# Fitting a helical minibinder to a DUF2188 domain-containing protein

How does a small protein cover a greasy patch bordered by positive charges? The target, a DUF2188 domain-containing protein, presents nonpolar side chains on its strands and a helix, with arginines, a lysine and exposed loop backbone around them. A partner has to bury the former while leaving the polar groups satisfied. Our binder is an 89-residue minibinder that faces the site with the first two of its three helices.

Target sequence: MLTISLRPSASGDWSVCQDGVALFSDLPLKQAIGLARVLASDEQQRRHGPTCVDMPGTRGQIVLVRYTQLDAGRASHALAA

Starting binder: MKKKIKKLLDKMEDVLKSNTDFFQYVLDKHEDSDEAWDLLVKAIDTFAKALRIGSEGGDEEAFEKIEEKYYEFKDLIEELEELVEEVEA

Predicted starting complex, target first:
Amino acid sequence: MLTISLRPSASGDWSVCQDGVALFSDLPLKQAIGLARVLASDEQQRRHGPTCVDMPGTRGQIVLVRYTQLDAGRASHALAA
Amino acid sequence: MKKKIKKLLDKMEDVLKSNTDFFQYVLDKHEDSDEAWDLLVKAIDTFAKALRIGSEGGDEEAFEKIEEKYYEFKDLIEELEELVEEVEA
């Protein structure tokens, strides 16, 4: 599964990360979320595998959105993982 | 005091984790120029600020700041829920 991670900085800006690498940095959260969703959705469509966007929490990562092959192959878009 | 802080942080995290479908609906149905998007983004950012405060301290001052963030977070989520219900009506 491809995971796009949102990571906050001390300054209040956010990074969009994949595989521990910041693809975009110094973003307002709104833009970071938007970019992360596009990246995860595009990759799910391209390789037909599950992707998600997460952020750090107190007990590990918190998944904010998921894209699955079921979402790409069905008329439904409201499926819990 | 660390227990009180962890309890508040866990409560906010639990809201985020238990409402993934609702939040994804907001992000997918509402554009980034929409008030609902703004409320959700602000709630997530408020939680992140509370996490940072908790990582830097574990005293009464940190607890008071995190408690303020907790009530702000709750208000934002409630406002988001009300807004989405009105749009769907």

Every structure and outcome here is computed, with nothing measured in a laboratory. Each binder variant is compared with the parent sequence, the best design up to that point.

## Lys6→Glu/Leu16→Phe

Q: In which direction does Lys6→Glu/Leu16→Phe push binding?

A: Upward, by prediction, and this becomes the parent sequence. On the binder's first helix, Leu16 reaches only target Ile62, whereas Phe16 spans target Met55, Ile62 and Leu64. The ring plausibly covers this nonpolar patch more fully. Position 6 makes no lasting contact, though its contribution is not isolated.

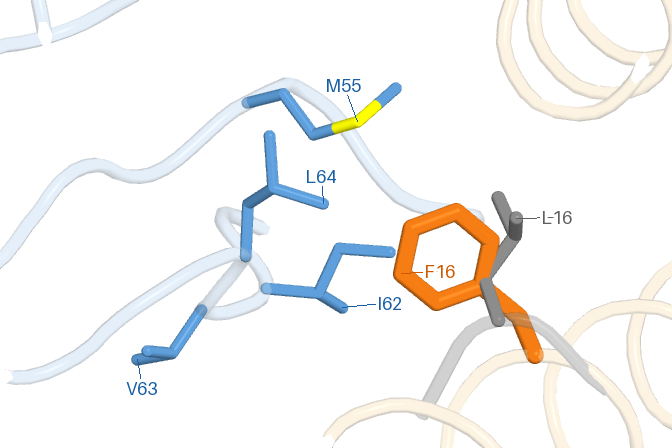
Leu16→Phe, with the old side chain gray, the new one orange, and target Met55, Ile62, Val63 and Leu64 blue. Each close-up shows one of several predicted models, with close polar atoms joined by dashes; the description keeps to bonds found in a majority of the models.

## Phe16→Leu/Asp45→Glu

Q: How would binding shift if the binder took on Phe16→Leu/Asp45→Glu?

A: It is predicted to weaken. Returning to leucine gives up target Met55 and Leu64, which supports a role for the ring. On the second helix, Glu45 only grazes target Leu29, where aspartate rests against it.

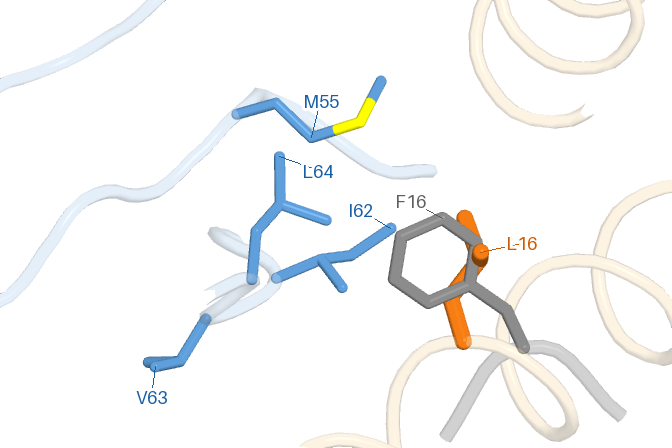
Phe16→Leu beside target Met55, Ile62 and Leu64.

## Glu13→Gly/Asp28→Ser/Leu51→Val

Q: True or false: Glu13→Gly/Asp28→Ser/Leu51→Val makes a weaker binder.

A: True, predicted binding weakens. Glycine loses Glu13's hydrogen bonds to target Thr58, and serine loses Asp28's salt bridge to target Arg37. Val51 keeps leucine's contacts, so the polar losses are the likelier cause.

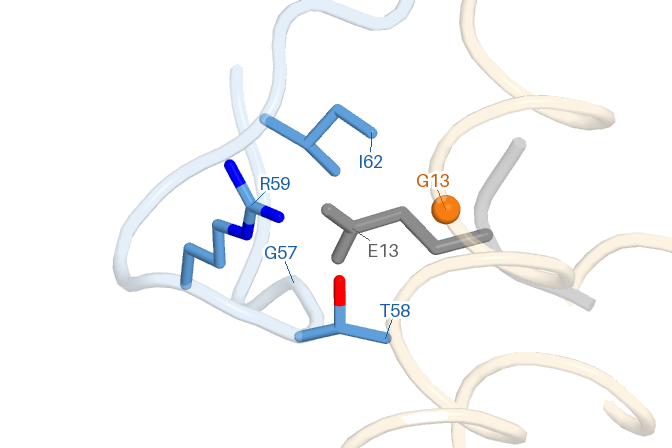
Glu13→Gly beside target Gly57, Thr58, Arg59 and Ile62.

## Phe16→Ile/Phe23→Ala

Q: Any binding penalty from Phe16→Ile/Phe23→Ala?

A: Yes, a large predicted penalty. Ile16 holds target Ile62 and Leu64 but misses Met55. Binder position 23 only brushes target Leu64 either way, so any cost of losing that ring may arise within the binder.

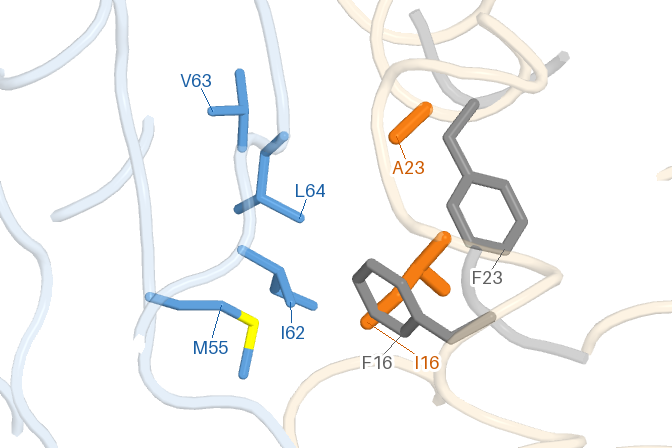
Phe16→Ile/Phe23→Ala with target Met55, Ile62 and Leu64.

## Gln24→Phe/Leu27→Ser/Ile44→Leu

Q: Should Gln24→Phe/Leu27→Ser/Ile44→Leu be considered a gain-of-binding variant?

A: No, modelled binding falls sharply. Phe24 adds packing but cannot make glutamine's hydrogen bond to the backbone of target Arg66. Ser27 lets go of target Ile33 and Arg37, while Leu44 trades target Leu29 and Met55 for Ile33. Any of these could contribute.

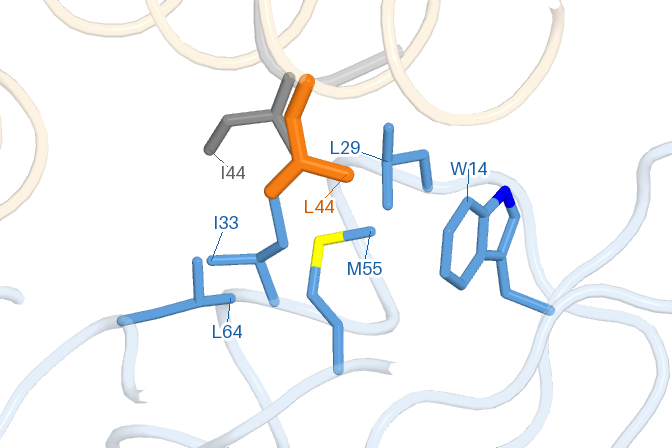
Ile44→Leu among target Trp14, Leu29, Ile33, Met55 and Leu64.

## Leu40→Val/Ala48→Ser

Q: Is this binder improved by Leu40→Val/Ala48→Ser?

A: It appears so in the prediction, and both second-helix substitutions join the parent sequence. Position 40 has no stable contact before or after, and Ser48 lies against target Trp14 as alanine does. The contacts do not explain the gain.

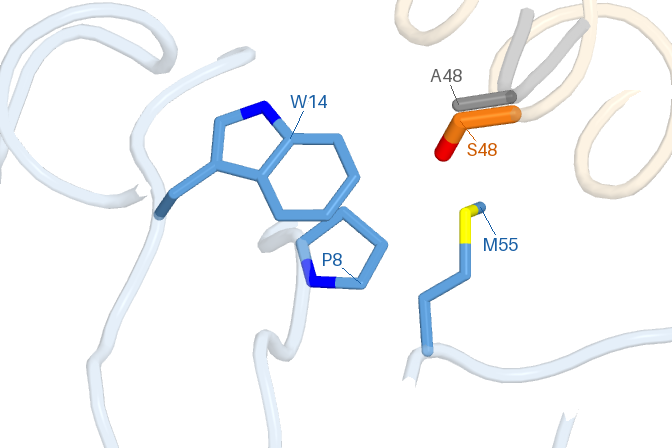
Ala48→Ser near target Pro8, Trp14 and Met55.

## Leu27→Ile/Arg52→Lys

Q: Which way does Leu27→Ile/Arg52→Lys move binding?

A: Downward, as computed. Ile27 still touches target Arg37, but its backbone no longer hydrogen-bonds to it, and binder Trp37 also loses that arginine. Perhaps a β-branched residue fits this helix end poorly. Lys52 bonds to the target backbone at Ala10, where arginine uses Ser9.

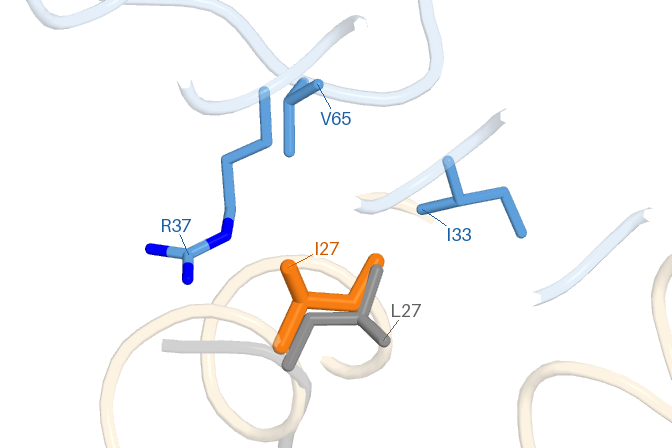
Leu27→Ile beside target Ile33, Arg37 and Val65.

## Glu13→His/Glu31→Arg

Q: What would happen to binding with Glu13→His/Glu31→Arg?

A: It is expected to weaken greatly. His13 touches target Thr58 but lacks glutamate's hydrogen bonds there and its packing against target Gly57 and Ile62. In the binder's loop, Arg31 brings positive charge near target Arg66 and Arg74, which may add to the cost.

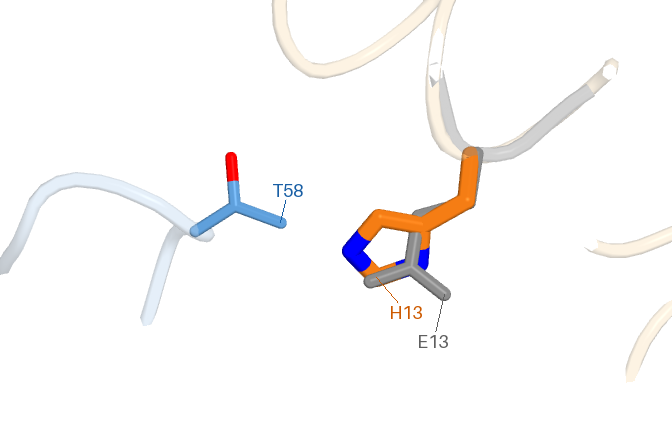
Glu13→His at target Thr58, with the old binder laid onto the new pose.

## Glu13→His/Phe47→Ile/Arg52→His

Q: True or false: Glu13→His/Phe47→Ile/Arg52→His loosens the binder's hold.

A: True, and by a wide predicted margin. His13 hydrogen-bonds to target Thr58 but misses its backbone. Ile47 scarcely reaches target Met55 and Ile62, which phenylalanine covers, and His52 loses target Ser9 and Ala10. Both histidine-13 variants fare badly, hinting that glutamate suits this loop better.

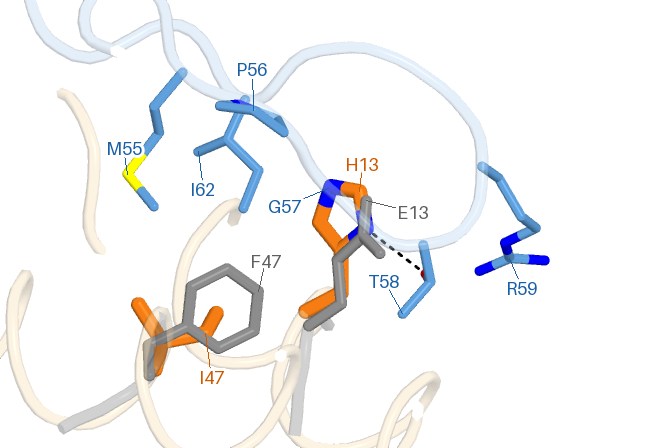
Glu13→His/Phe47→Ile with target Met55 through Arg59 and Ile62.

## Asp10→Phe/Tyr70→Phe/Glu85→Lys

Q: Does Asp10→Phe/Tyr70→Phe/Glu85→Lys carry a binding penalty?

A: None; it brings a predicted bonus, and all three enter the parent sequence. Asp10's hydrogen bond to target Thr58 and salt bridge to Arg59 give way to a ring lying against both, plus a backbone hydrogen bond to Arg59. Binder Glu13 now pairs with that arginine, so packing seems to be gained without abandoning the charge. The third-helix substitutions make no lasting contact, but indirect effects remain possible.

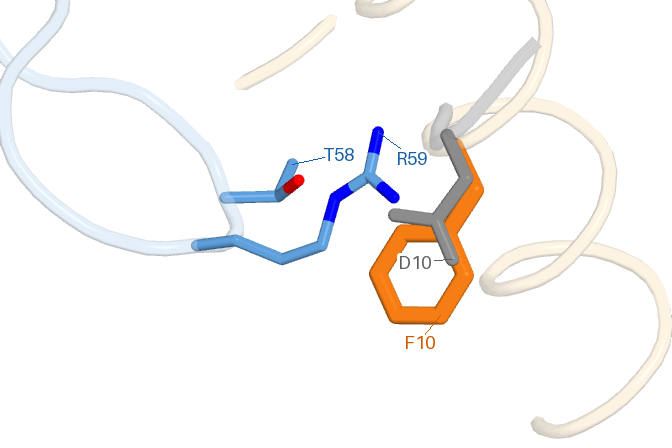
Asp10→Phe beside target Thr58 and Arg59.

## Glu6→Lys/Arg52→Ala

Q: Does Glu6→Lys/Arg52→Ala count as a gain-of-binding variant?

A: No, predicted binding is about level, so the parent sequence stays. Alanine drops Arg52's hydrogen bond to the backbone of target Ser9 and its contact with Ala10, while binder position 6 remains unengaged. This edge of the interface seems dispensable.

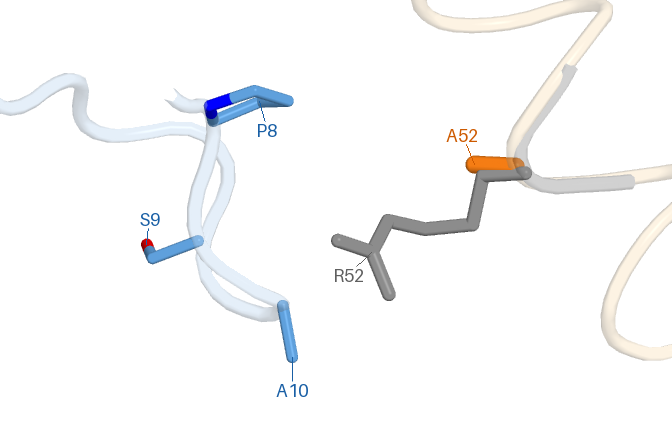
Arg52→Ala near target Pro8, Ser9 and Ala10.

## Phe10→Asp/Leu51→Lys

Q: Is the design improved by Phe10→Asp/Leu51→Lys?

A: It appears not; predicted binding is far worse. The variant cannot be placed reliably, so its contacts are unknown. Aspartate removes the ring from target Thr58 and Arg59, yet earlier parents dock with it. Suspicion therefore also falls on Lys51, which puts a charge where leucine meets target Gly57.

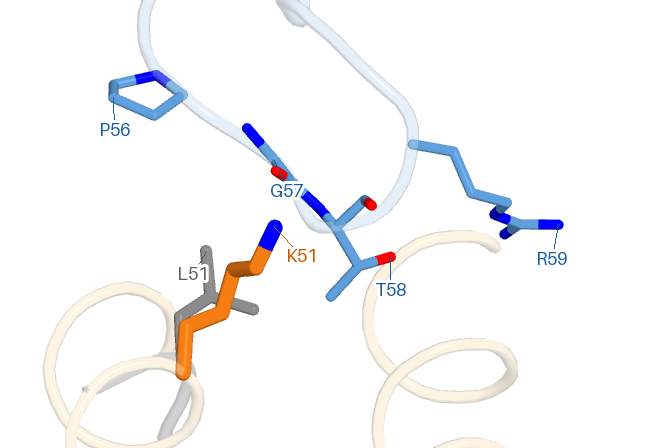
Leu51→Lys near target Pro56 through Arg59, with the variant laid onto the earlier design's pose.

## Phe16→Tyr/Gln24→Glu

Q: In which direction does Phe16→Tyr/Gln24→Glu send binding?

A: Downward, in the prediction. Glu24 keeps glutamine's contacts and even adds a salt bridge to target Arg66. Tyr16, however, loses target Leu64, possibly because its hydroxyl is awkward on a nonpolar surface. An extra charge pair does not guarantee a better design.

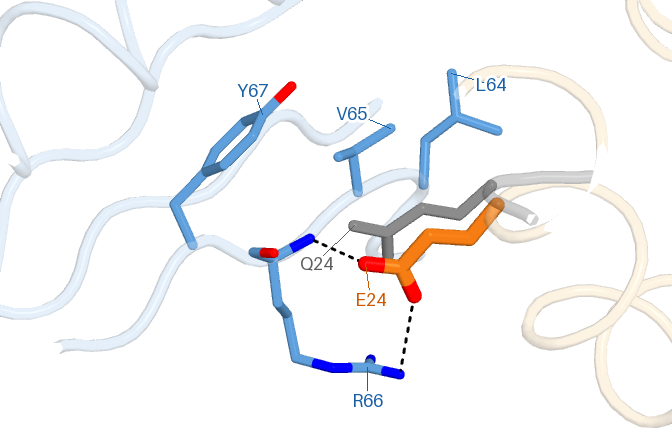
Gln24→Glu alongside target Leu64 through Tyr67.

## Glu13→Tyr/Trp37→Asp

Q: How would binding respond to Glu13→Tyr/Trp37→Asp?

A: It would likely weaken, as modelled. Tyr13 lies against target Thr58, Arg59 and Ile62 without glutamate's hydrogen bonds or salt bridge. Binder Trp37 covers Lys30, Ile33, Gly34 and Arg37 on the target helix, whereas the short aspartate holds none of them, despite its complementary charge.

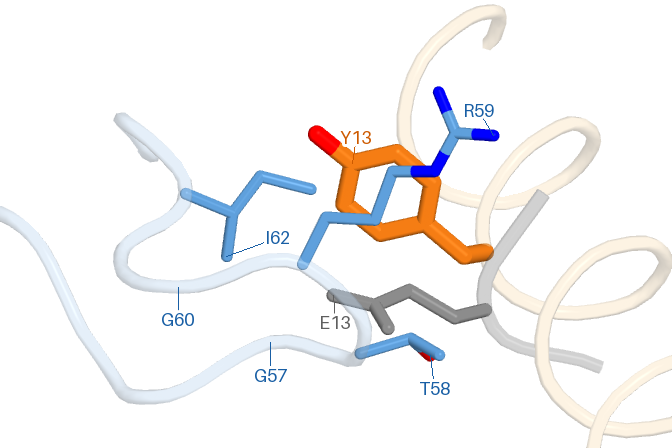
Glu13→Tyr beside target Gly57 through Gly60 and Ile62.

## Phe10→Thr/Ser48→Phe

Q: True or false: Phe10→Thr/Ser48→Phe weakens binding.

A: False; predicted binding hardly moves, and the parent sequence is kept. Thr10 gives up the ring's packing and only skims target Arg59, while Phe48 extends beyond target Trp14 to Met55 and Pro56. A loss and a gain may be cancelling.

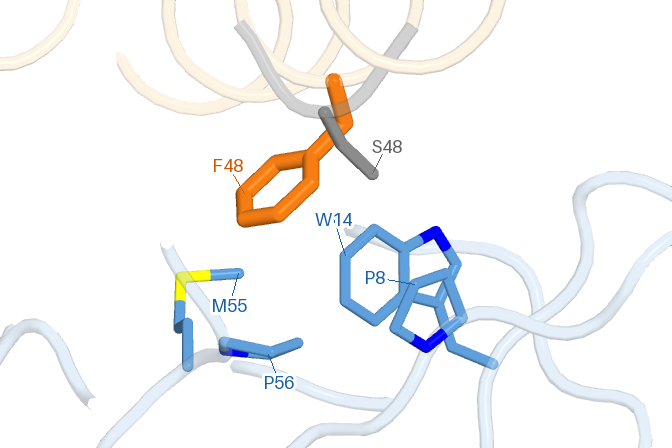
Ser48→Phe among target Pro8, Trp14, Met55 and Pro56.

## Phe16→Gln/Gln24→Tyr

Q: Any cost to binding from Phe16→Gln/Gln24→Tyr?

A: Yes, a heavy one is predicted. Polar Gln16 retains only Ile62 of the target's nonpolar patch. Tyr24 gains target Tyr67 but forfeits the hydrogen bond to the Arg66 backbone. Each position seems to receive chemistry less suited to its surroundings.

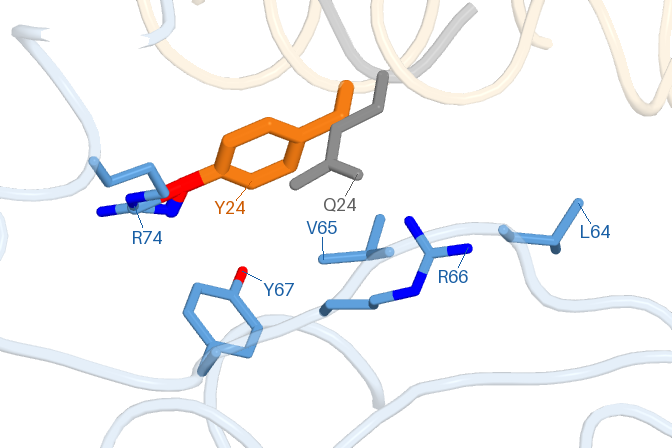
Gln24→Tyr near target Val65, Arg66 and Tyr67.

## Asp28→Met/Asp34→Glu

Q: Should we call Asp28→Met/Asp34→Glu a gain-of-binding variant?

A: No, computed binding drops steeply. Glu34 preserves the salt bridge to target Lys30, but Met28 exchanges the one with target Arg37 for contact with Tyr67, and binder Leu27 stops packing against that arginine. Position 28 is the likelier cause, even though binder Glu31 picks up a bridge to Arg37.

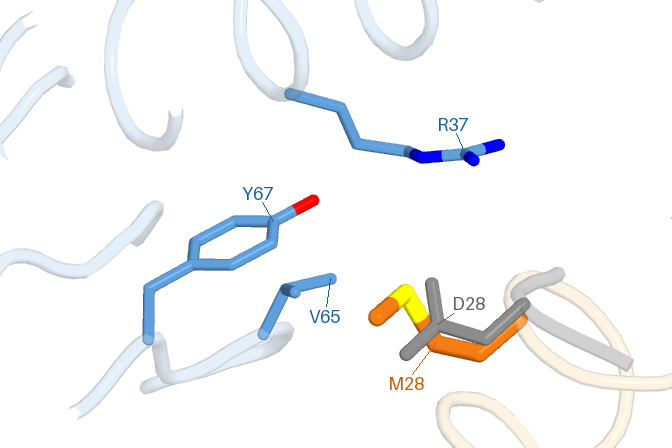
Asp28→Met with target Arg37, Val65 and Tyr67.

## Phe10→Asp/Thr20→Met/Ser48→Ala

Q: Does Phe10→Asp/Thr20→Met/Ser48→Ala improve the binder?

A: Apparently not; predicted binding is much weaker. Asp10 replaces ring packing with polar bonds to target Thr58 and Arg59, and Ala48 still meets target Trp14. Met20 presses on target Val63 and Leu64, which threonine only brushes. Undoing parts of two earlier gains may hurt, as may the added bulk, and the contacts cannot separate them.

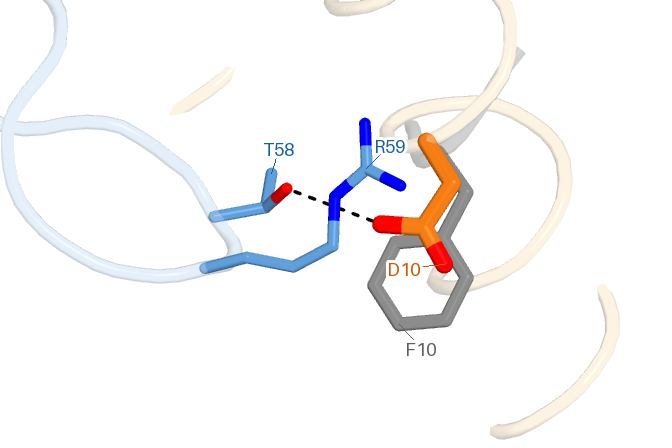
Phe10→Asp beside target Thr58 and Arg59.

## Lys17→Ile/Asp45→Ser

Q: Where does Lys17→Ile/Asp45→Ser push binding?

A: Nowhere much, by prediction, so the parent sequence stands. Ile17 keeps contact with target Ile62 and removes a positive charge near target Arg59, while Ser45 nearly loses target Leu29. Either both changes matter little or they offset each other.

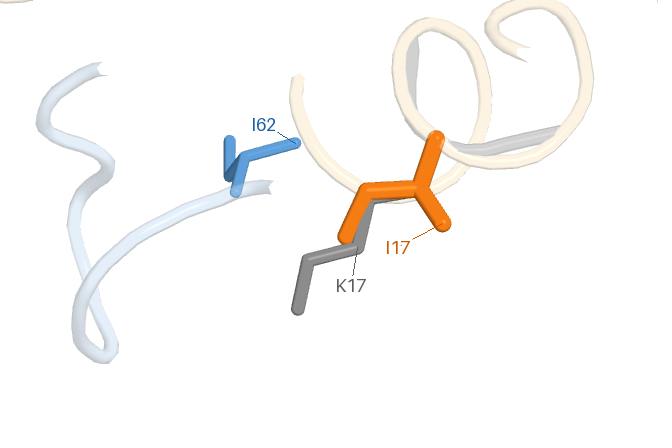
Lys17→Ile next to target Ile62.

## What this target asks of a binder

The best design is the variant that introduces Asp10→Phe/Tyr70→Phe/Glu85→Lys, carrying forward Lys6→Glu/Leu16→Phe and Leu40→Val/Ala48→Ser. It is predicted to bind far better than the start, with a confidently modelled interface.

Final binder: MKKKIEKLLFKMEDVFKSNTDFFQYVLDKHEDSDEAWDLVVKAIDTFSKALRIGSEGGDEEAFEKIEEKFYEFKDLIEELEELVKEVEA

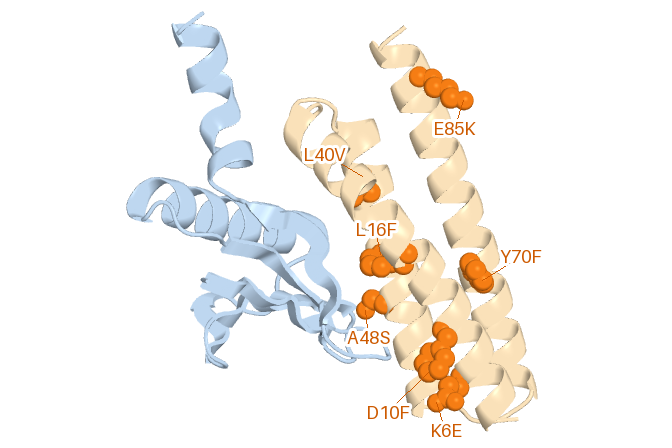
The final complex, with the target pale blue, the binder pale orange and side chains that differ from the start as orange spheres.

Because the substitutions come in groups, preferences at single positions are inferences. At the centre, the predictions favor nonpolar bulk, with binder Phe16, Ile44 and Phe47 together covering target Met55, Ile62 and Leu64. Position 16 has the most support, since variants replacing its phenylalanine with leucine, isoleucine, tyrosine or glutamine all fare worse.

At the target's Gly57–Arg59 loop, they favor binder Glu13 for hydrogen bonding and charge pairing, flanked by Phe10 and Leu51 for packing. Along the target helix, they favor binder Leu27 and the broad Trp37, with acidic Asp28 facing target Arg37. Binder Gln24 supplies a hydrogen bond to the target's strand backbone. Binder positions 6, 17, 45, 48 and 52 appear more forgiving.

The predictions argue against shrinking the central rings, removing the acids at binder positions 13 and 28, or exchanging Gln24 for an aromatic residue, and they cast doubt on a positive charge at position 51. They favor a well-covered nonpolar patch, with carboxylates placed to meet the arginines on either side.